# Editing a nanobody against glutaminyl-tRNA synthetase

A lone histidine stands out in this site on glutaminyl-tRNA synthetase from Flavobacteriaceae. It shares the surface with a short helical stretch and with loops carrying cysteines, glycines, aspartates and a lysine. Our binder is a nanobody of 114 residues.

Target sequence, possibly a single domain: MKKTVLILGLLFSFIACKKNYTSYNNVQAEASCGQCMFDMDGSGCDLAVKIEEEYYFIEGTAIDDYGDAHADDGFCKAIKKVTISGKAANGKINVSSFKINEE

Starting nanobody: QVQLVESGGGLVQAGGSLRLSCAASGSITGINWDGWYRQAPGKQRELVAAIYRRGGTDYADSVKGRFTLSRDNAKNTVYLQMNSLKPEDTAVYYCNVFAGIDYWGQGTQVTVSS

Numbering runs sequentially along each chain and follows no antibody scheme. Every structure here is computed, and every binding outcome is inferred from those structures, with nothing measured.

The target offers Q35, C36 and M37 in the helix, a loop from D39 to C45, and further loop residues H70, D72, C76 and K77. At the start, the binder's CDR1 lays W33 against C36, H70 and K77. CDR2 follows the target's D39–C45 loop, CDR3 reaches M37 and K77, and the framework touches H70. Each variant edits the binder and is compared with the working design, the best one so far.

## 1. N32K

Applied to this binder, N32K is predicted to be beneficial. The CDR1 asparagine only grazes the target's C36 and M37. Lysine packs against both and hydrogen-bonds to the C36 backbone, so its longer reach probably helps it engage the helix. K32 enters the working design.

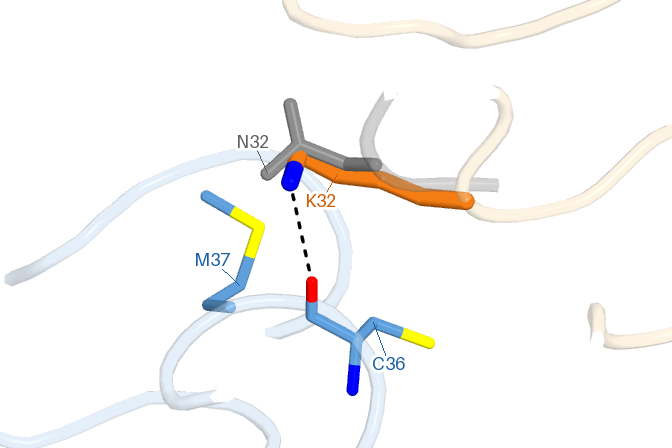
N32K beside target C36 and M37, with the old side chain in gray, the new one in orange and target residues in blue. Dashes in these pictures mark polar contacts in a single prediction; the text follows the consensus of the predictions, so the two can differ.

## 2. R53L/F98V

Bottom line on R53L/F98V: predicted binding is about the same. Leucine in CDR2 gives up the arginine's salt bridge to target D39, while valine in CDR3 still packs against target K77. Binder N96 gains a hydrogen bond to K77, and W33 gains packing, which may offset the loss. Neither edit is kept.

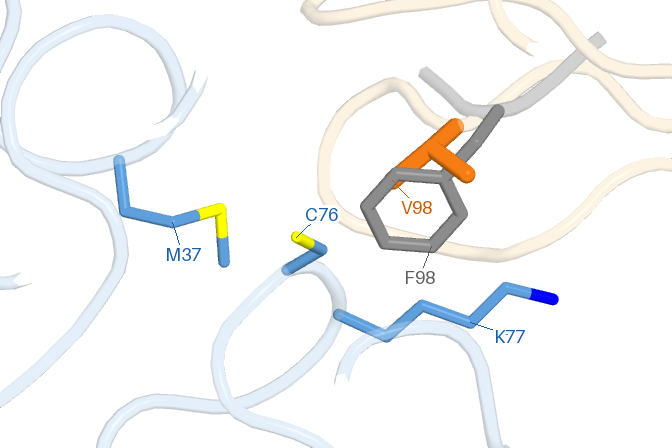
F98V with target M37, C76 and K77.

## 3. R53Y/G56Y

With R53Y/G56Y, predicted binding goes down sharply. Previously, R53 pairs with target D39 and G56 makes a backbone hydrogen bond with target S43. The variant has no reliable docked arrangement. Two bulky rings may crowd CDR2, but we cannot separate their effects, and both are discarded.

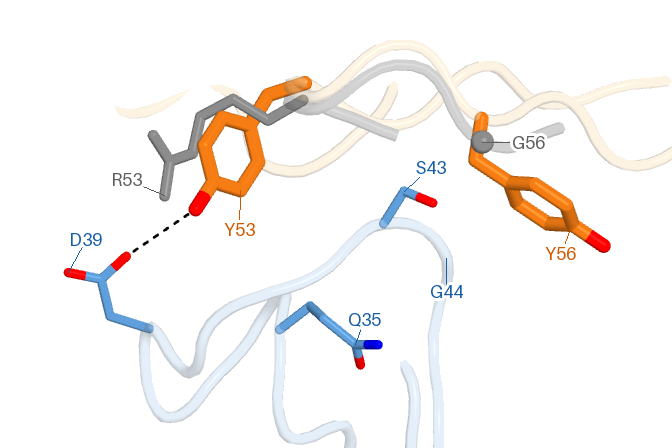
G56Y and R53Y near target Q35, D39, S43 and G44.

## 4. G56T

G56T is predicted to be detrimental. Threonine replaces glycine's backbone-to-backbone bond with other hydrogen bonds to target S43, and packs on S43 and G44. Binder R54, however, loses its packing on target G42. A branched side chain may disturb the fit between the two loops, despite adding contacts. Glycine stays.

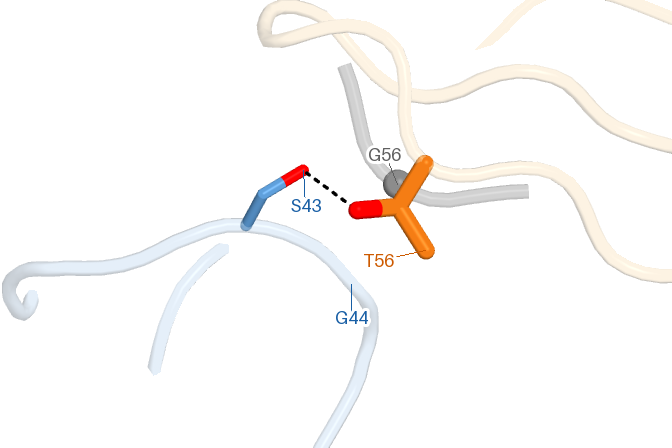
G56T with target S43 and G44.

## 5. R54K/D58H

Bottom line on R54K/D58H: improved binding in the prediction. Lysine keeps the arginine's salt bridge to target D39 and hydrogen bond to the M40 backbone, and adds packing and a backbone bond at D39. Histidine packs against target H70, which aspartate hardly reaches. Binder R53 loses its salt bridge, and CDR2's backbone pairing shifts from target S43 to G44. Either edit could account for the gain, and both are carried forward.

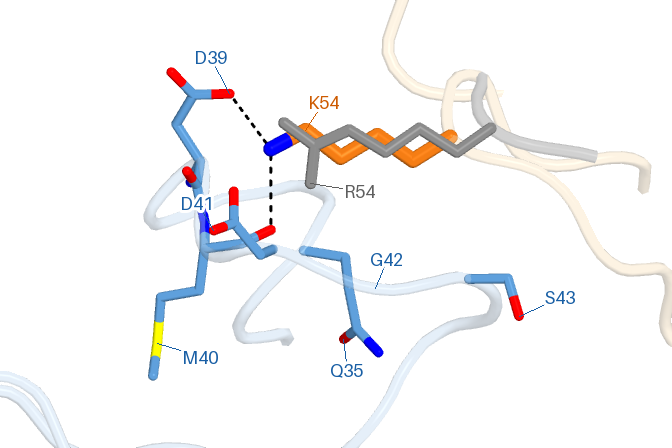
R54K with target Q35 and D39 through S43.

## 6. K32R/D34M

What happens to predicted binding with K32R/D34M is that it goes down. Arginine still packs on target C36 and M37 but lacks the lysine's hydrogen bond, and binder K54 loses some of its hold on D39. Position 34 has no stable target contact as either residue. The broader arginine tip may suit the helix less well, though it is not tested alone. The pair is dropped.

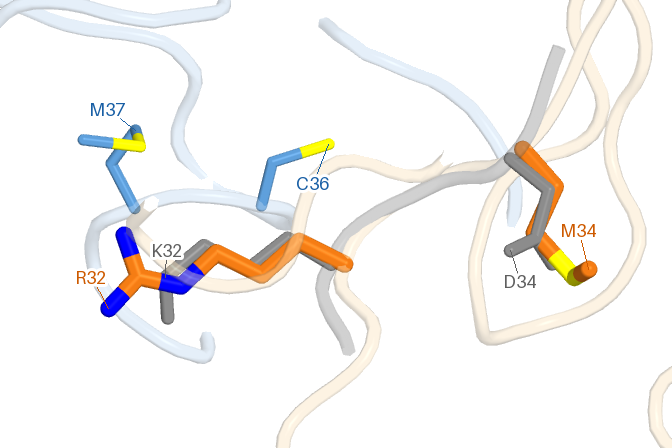
K32R and D34M with target C36 and M37.

## 7. G55Q/F98M

G55Q/F98M is predicted to be strongly detrimental. In the working design, G55 pairs backbone to backbone with target G44, and F98 rests on target K77. The variant yields no trustworthy complex, so there are no new contacts to read. Glutamine may not fit the close approach between loops, though methionine could also contribute. Neither is kept.

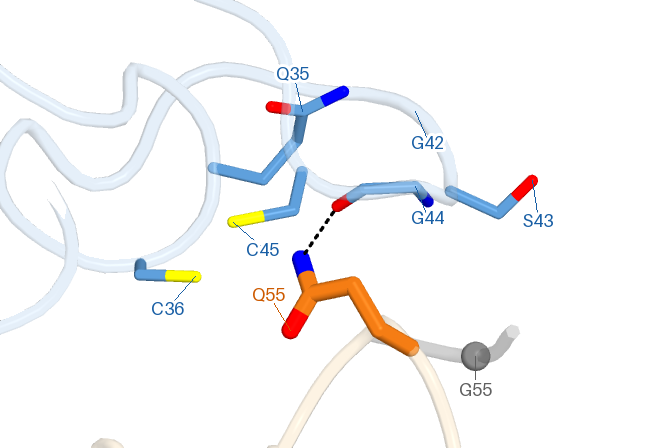
G55Q with target Q35, C36 and G42 through C45.

## 8. N96S/F98E

Bottom line on N96S/F98E: much poorer predicted binding. Serine loses the asparagine's faint contact with target K77, and glutamate exchanges phenylalanine's packing on K77 for a salt bridge. Binder K32 and K54 also lose hydrogen bonds. A lysine has a long hydrocarbon stem as well as a charge, and covering that stem may be worth more here than pairing with its tip. The working design stands.

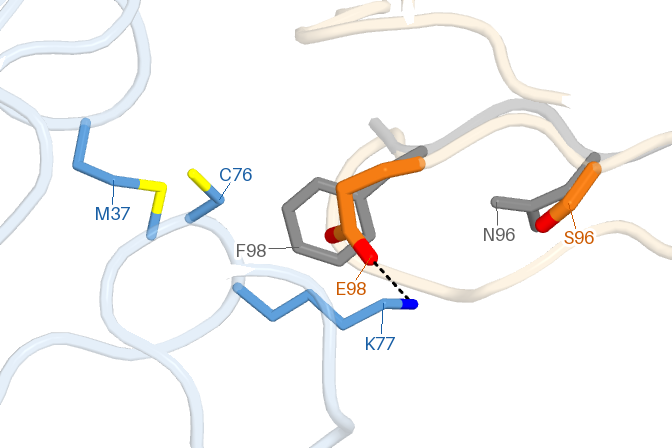
F98E and N96S with target M37, C76 and K77.

## 9. W33L

With W33L, predicted binding goes down. Tryptophan spans target C36, H70, C76 and K77 and hydrogen-bonds to the C76 backbone. Leucine retains only the packing on K77. New contacts elsewhere, including a salt bridge from framework R45 to target D72, apparently fail to compensate in this background, where position 98 is phenylalanine. The edit is set aside.

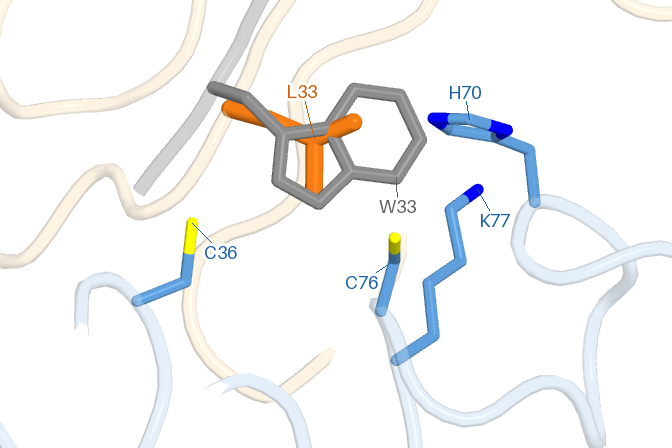
W33L with target C36, H70, C76 and K77.

## 10. Y52K

Y52K is predicted to be very harmful to binding. This CDR2 tyrosine packs on target C36, G44 and C45 and hydrogen-bonds to H70, linking three parts of the site. With lysine, no dependable binding mode emerges. A flexible, charged chain is probably a poor substitute for the flat ring and its hydroxyl. Y52 remains.

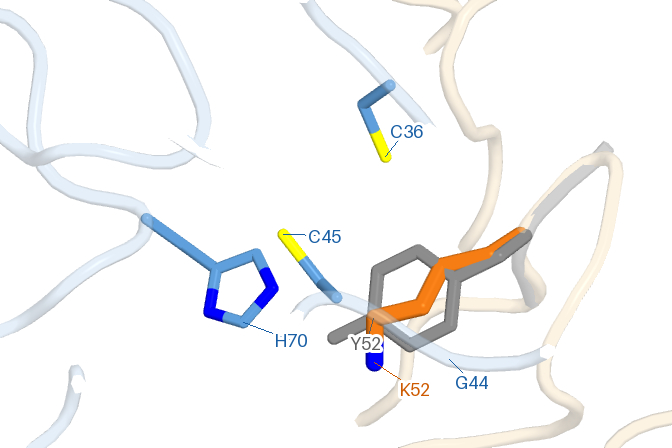
Y52K with target C36, G44, C45 and H70, the variant overlaid on the earlier design's pose.

## 11. D102T

Bottom line on D102T: predicted binding is essentially unaffected. The CDR3 aspartate forms a salt bridge with target K77 but lies near the like-charged D72. Threonine removes both interactions and hydrogen-bonds to K77, so the lost attraction and the relieved repulsion may roughly cancel. We keep D102.

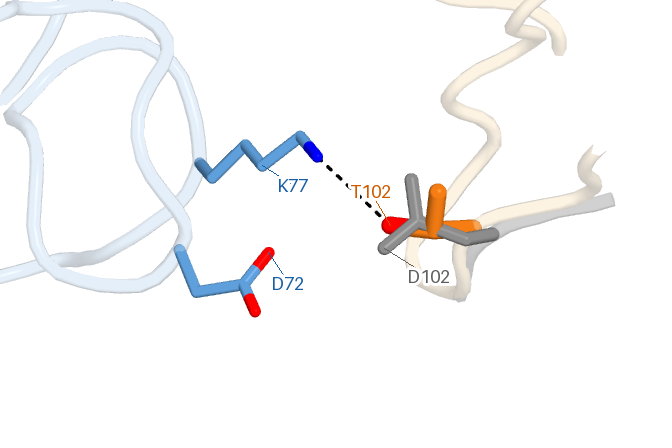
D102T with target D72 and K77.

## 12. W33L/F98L

What happens to predicted binding with W33L/F98L is that it goes up. L33 only brushes target H70 and C76, surrendering tryptophan's broad contact, while L98 packs on K77 as phenylalanine does. Binder R53 gains packing on target C36 and D39 and a bond to the C36 backbone, which K32 loses.

Since W33L alone is unfavorable, F98L changes the result, although we never see it by itself. Shrinking both side chains may let the binder settle differently. Both leucines join the working design.

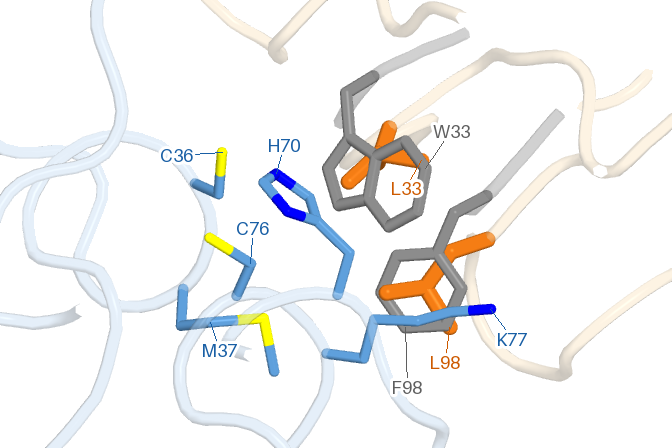
W33L and F98L with target C36, M37, H70, C76 and K77.

## 13. Y52F/R53P

Y52F/R53P is predicted to be severely detrimental, and no credible complex is found. Phenylalanine lacks the hydroxyl that tyrosine can offer target H70. Proline cannot reproduce arginine's bonds to target C36 and D39, and it restricts the loop backbone. Either change could be responsible, and neither is retained.

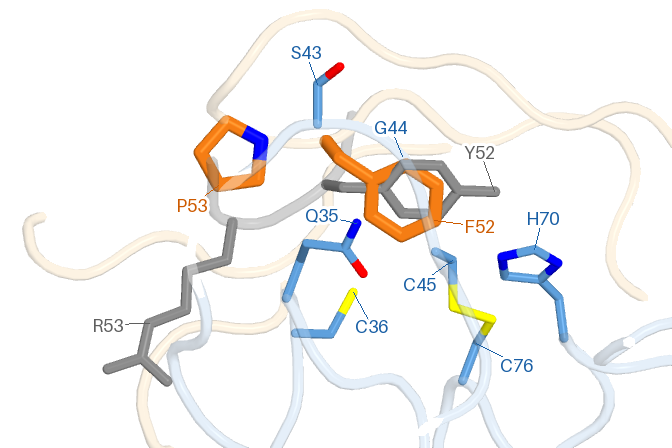
Y52F and R53P among target residues including C36, G44, C45 and H70.

## 14. D34M

Bottom line on D34M: better predicted binding. Neither residue at this CDR1 position holds a steady contact with the target, so contacts do not explain the gain. The result casts suspicion on K32R in variant 6, although the background has since changed. M34 is carried forward.

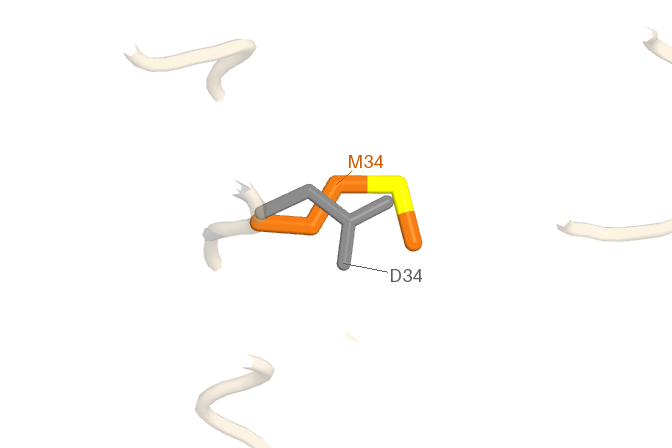
D34M, with no target residue close enough to be drawn.

## 15. G55T

With G55T, predicted binding falls steeply. Glycine barely meets target S43, whereas threonine packs on C36 and G44. Meanwhile binder Y52 loses target G44 and C45, and K32 loses C36. The added side chain seems to displace its neighbors from more useful contacts. We keep glycine.

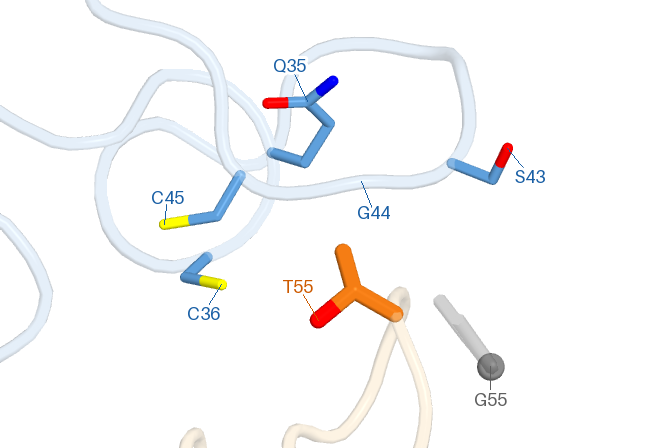
G55T with target Q35, C36, S43, G44 and C45.

## 16. L33I

L33I is predicted to be markedly detrimental. Isoleucine packs on target C36 and C76, where leucine only skims H70 and C76. That added contact does not explain the loss, though branching next to the backbone may strain CDR1. L33 stays.

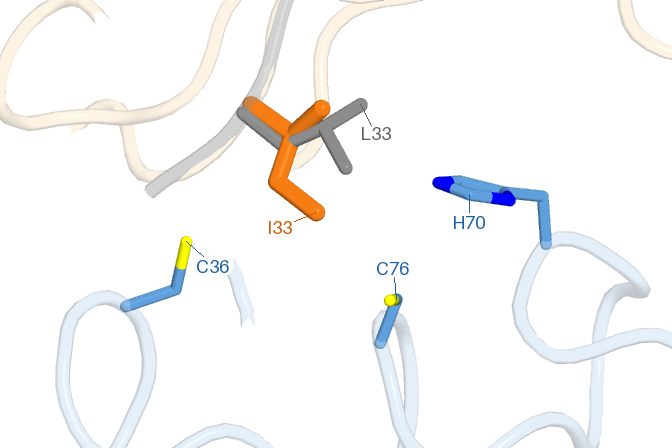
L33I with target C36, H70 and C76.

## 17. G55D/H58D

Bottom line on G55D/H58D: far poorer predicted binding. D55 loses glycine's light touch on target S43, while D58 still packs on H70. Binder R53 and K54 both lose packing on target D39. Extra negative charge facing an acidic loop may be unfavorable, as may any side chain at 55. Both edits are dropped.

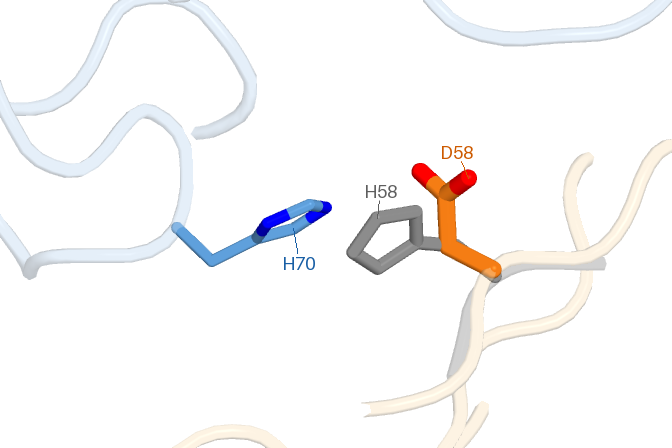
H58D with target H70.

## 18. K32D/G55Q

What happens to predicted binding with K32D/G55Q is a large drop. The short aspartate scarcely reaches target C36, giving up lysine's packing on C36 and M37. Glutamine, unlike glycine, packs on target G44 and C45, while binder Y52 loses both, along with C36. This resembles the displacement in variant 15, though K32D may share the blame. The working design is unchanged.

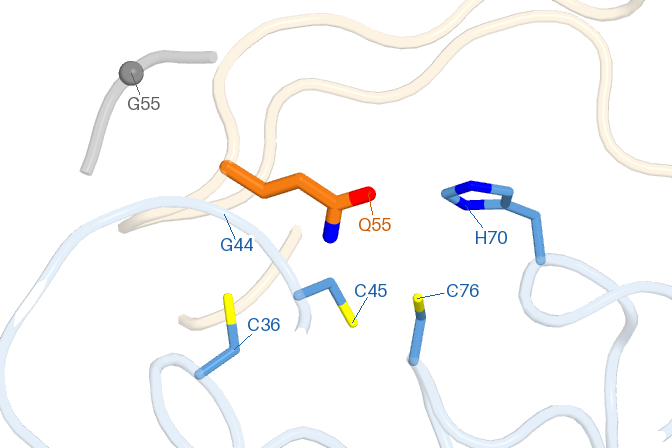
G55Q with target C36, G44, C45, H70 and C76, the old binder overlaid on the new pose.

## 19. K32N/H58D

K32N/H58D, which restores two starting residues, is predicted to be highly detrimental. Asparagine bonds to the target's C36 backbone and packs on M37 but loses lysine's packing on C36. Aspartate retains little of histidine's contact with H70, and binder R53 loses contacts with C36 and D39. The result fits variants 1 and 5 without separating the two edits. Neither is kept.

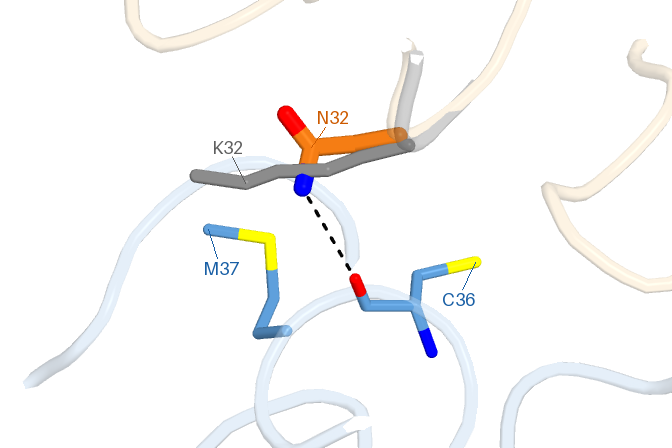
K32N with target C36 and M37.

## The resulting design

The best design is variant 14, carrying N32K/W33L/D34M/R54K/D58H/F98L. It is predicted to bind far better than the starting nanobody, and its interface is modelled with confidence.

Final sequence: QVQLVESGGGLVQAGGSLRLSCAASGSITGIKLMGWYRQAPGKQRELVAAIYRKGGTHYADSVKGRFTLSRDNAKNTVYLQMNSLKPEDTAVYYCNVLAGIDYWGQGTQVTVSS

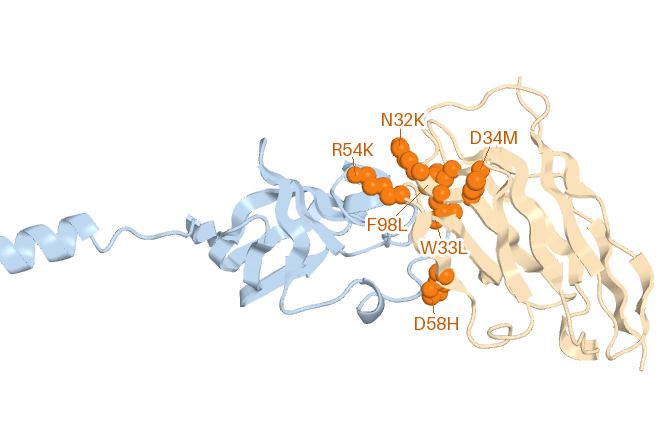
The whole final complex, with the target in pale blue, the binder in pale orange and side chains that differ from the start as orange spheres.

## What this target wants from a binder

The predictions favor an interface centered on CDR2. Tyrosine at binder position 52 links target C36, G44, C45 and H70. Positive side chains at 53 and 54 meet the acidic loop, both pairing with D39 and K54 also with D41. Glycines at 55 and 56 appear to let the loops lie close together.

Around this center, the models favor lysine at 32 against the target helix and histidine at 58 against H70, which framework Y37 and L47 also contact. Framework R45 pairs with target D72. Target K77 takes nonpolar packing from L98 and polar contacts from N96 and D102, where threonine does about as well. Leucine at 33 is favored together with leucine at 98, and methionine at 34 helps without a steady target contact.

The predictions argue against replacing Y52, adding side chains at 55 or 56, and putting isoleucine at 33. Variants with new acidic residues at 32, 55, 58 or 98 also fare badly, though each carries a second edit. Above all, a new contact needs to be judged by what it costs the neighboring residues.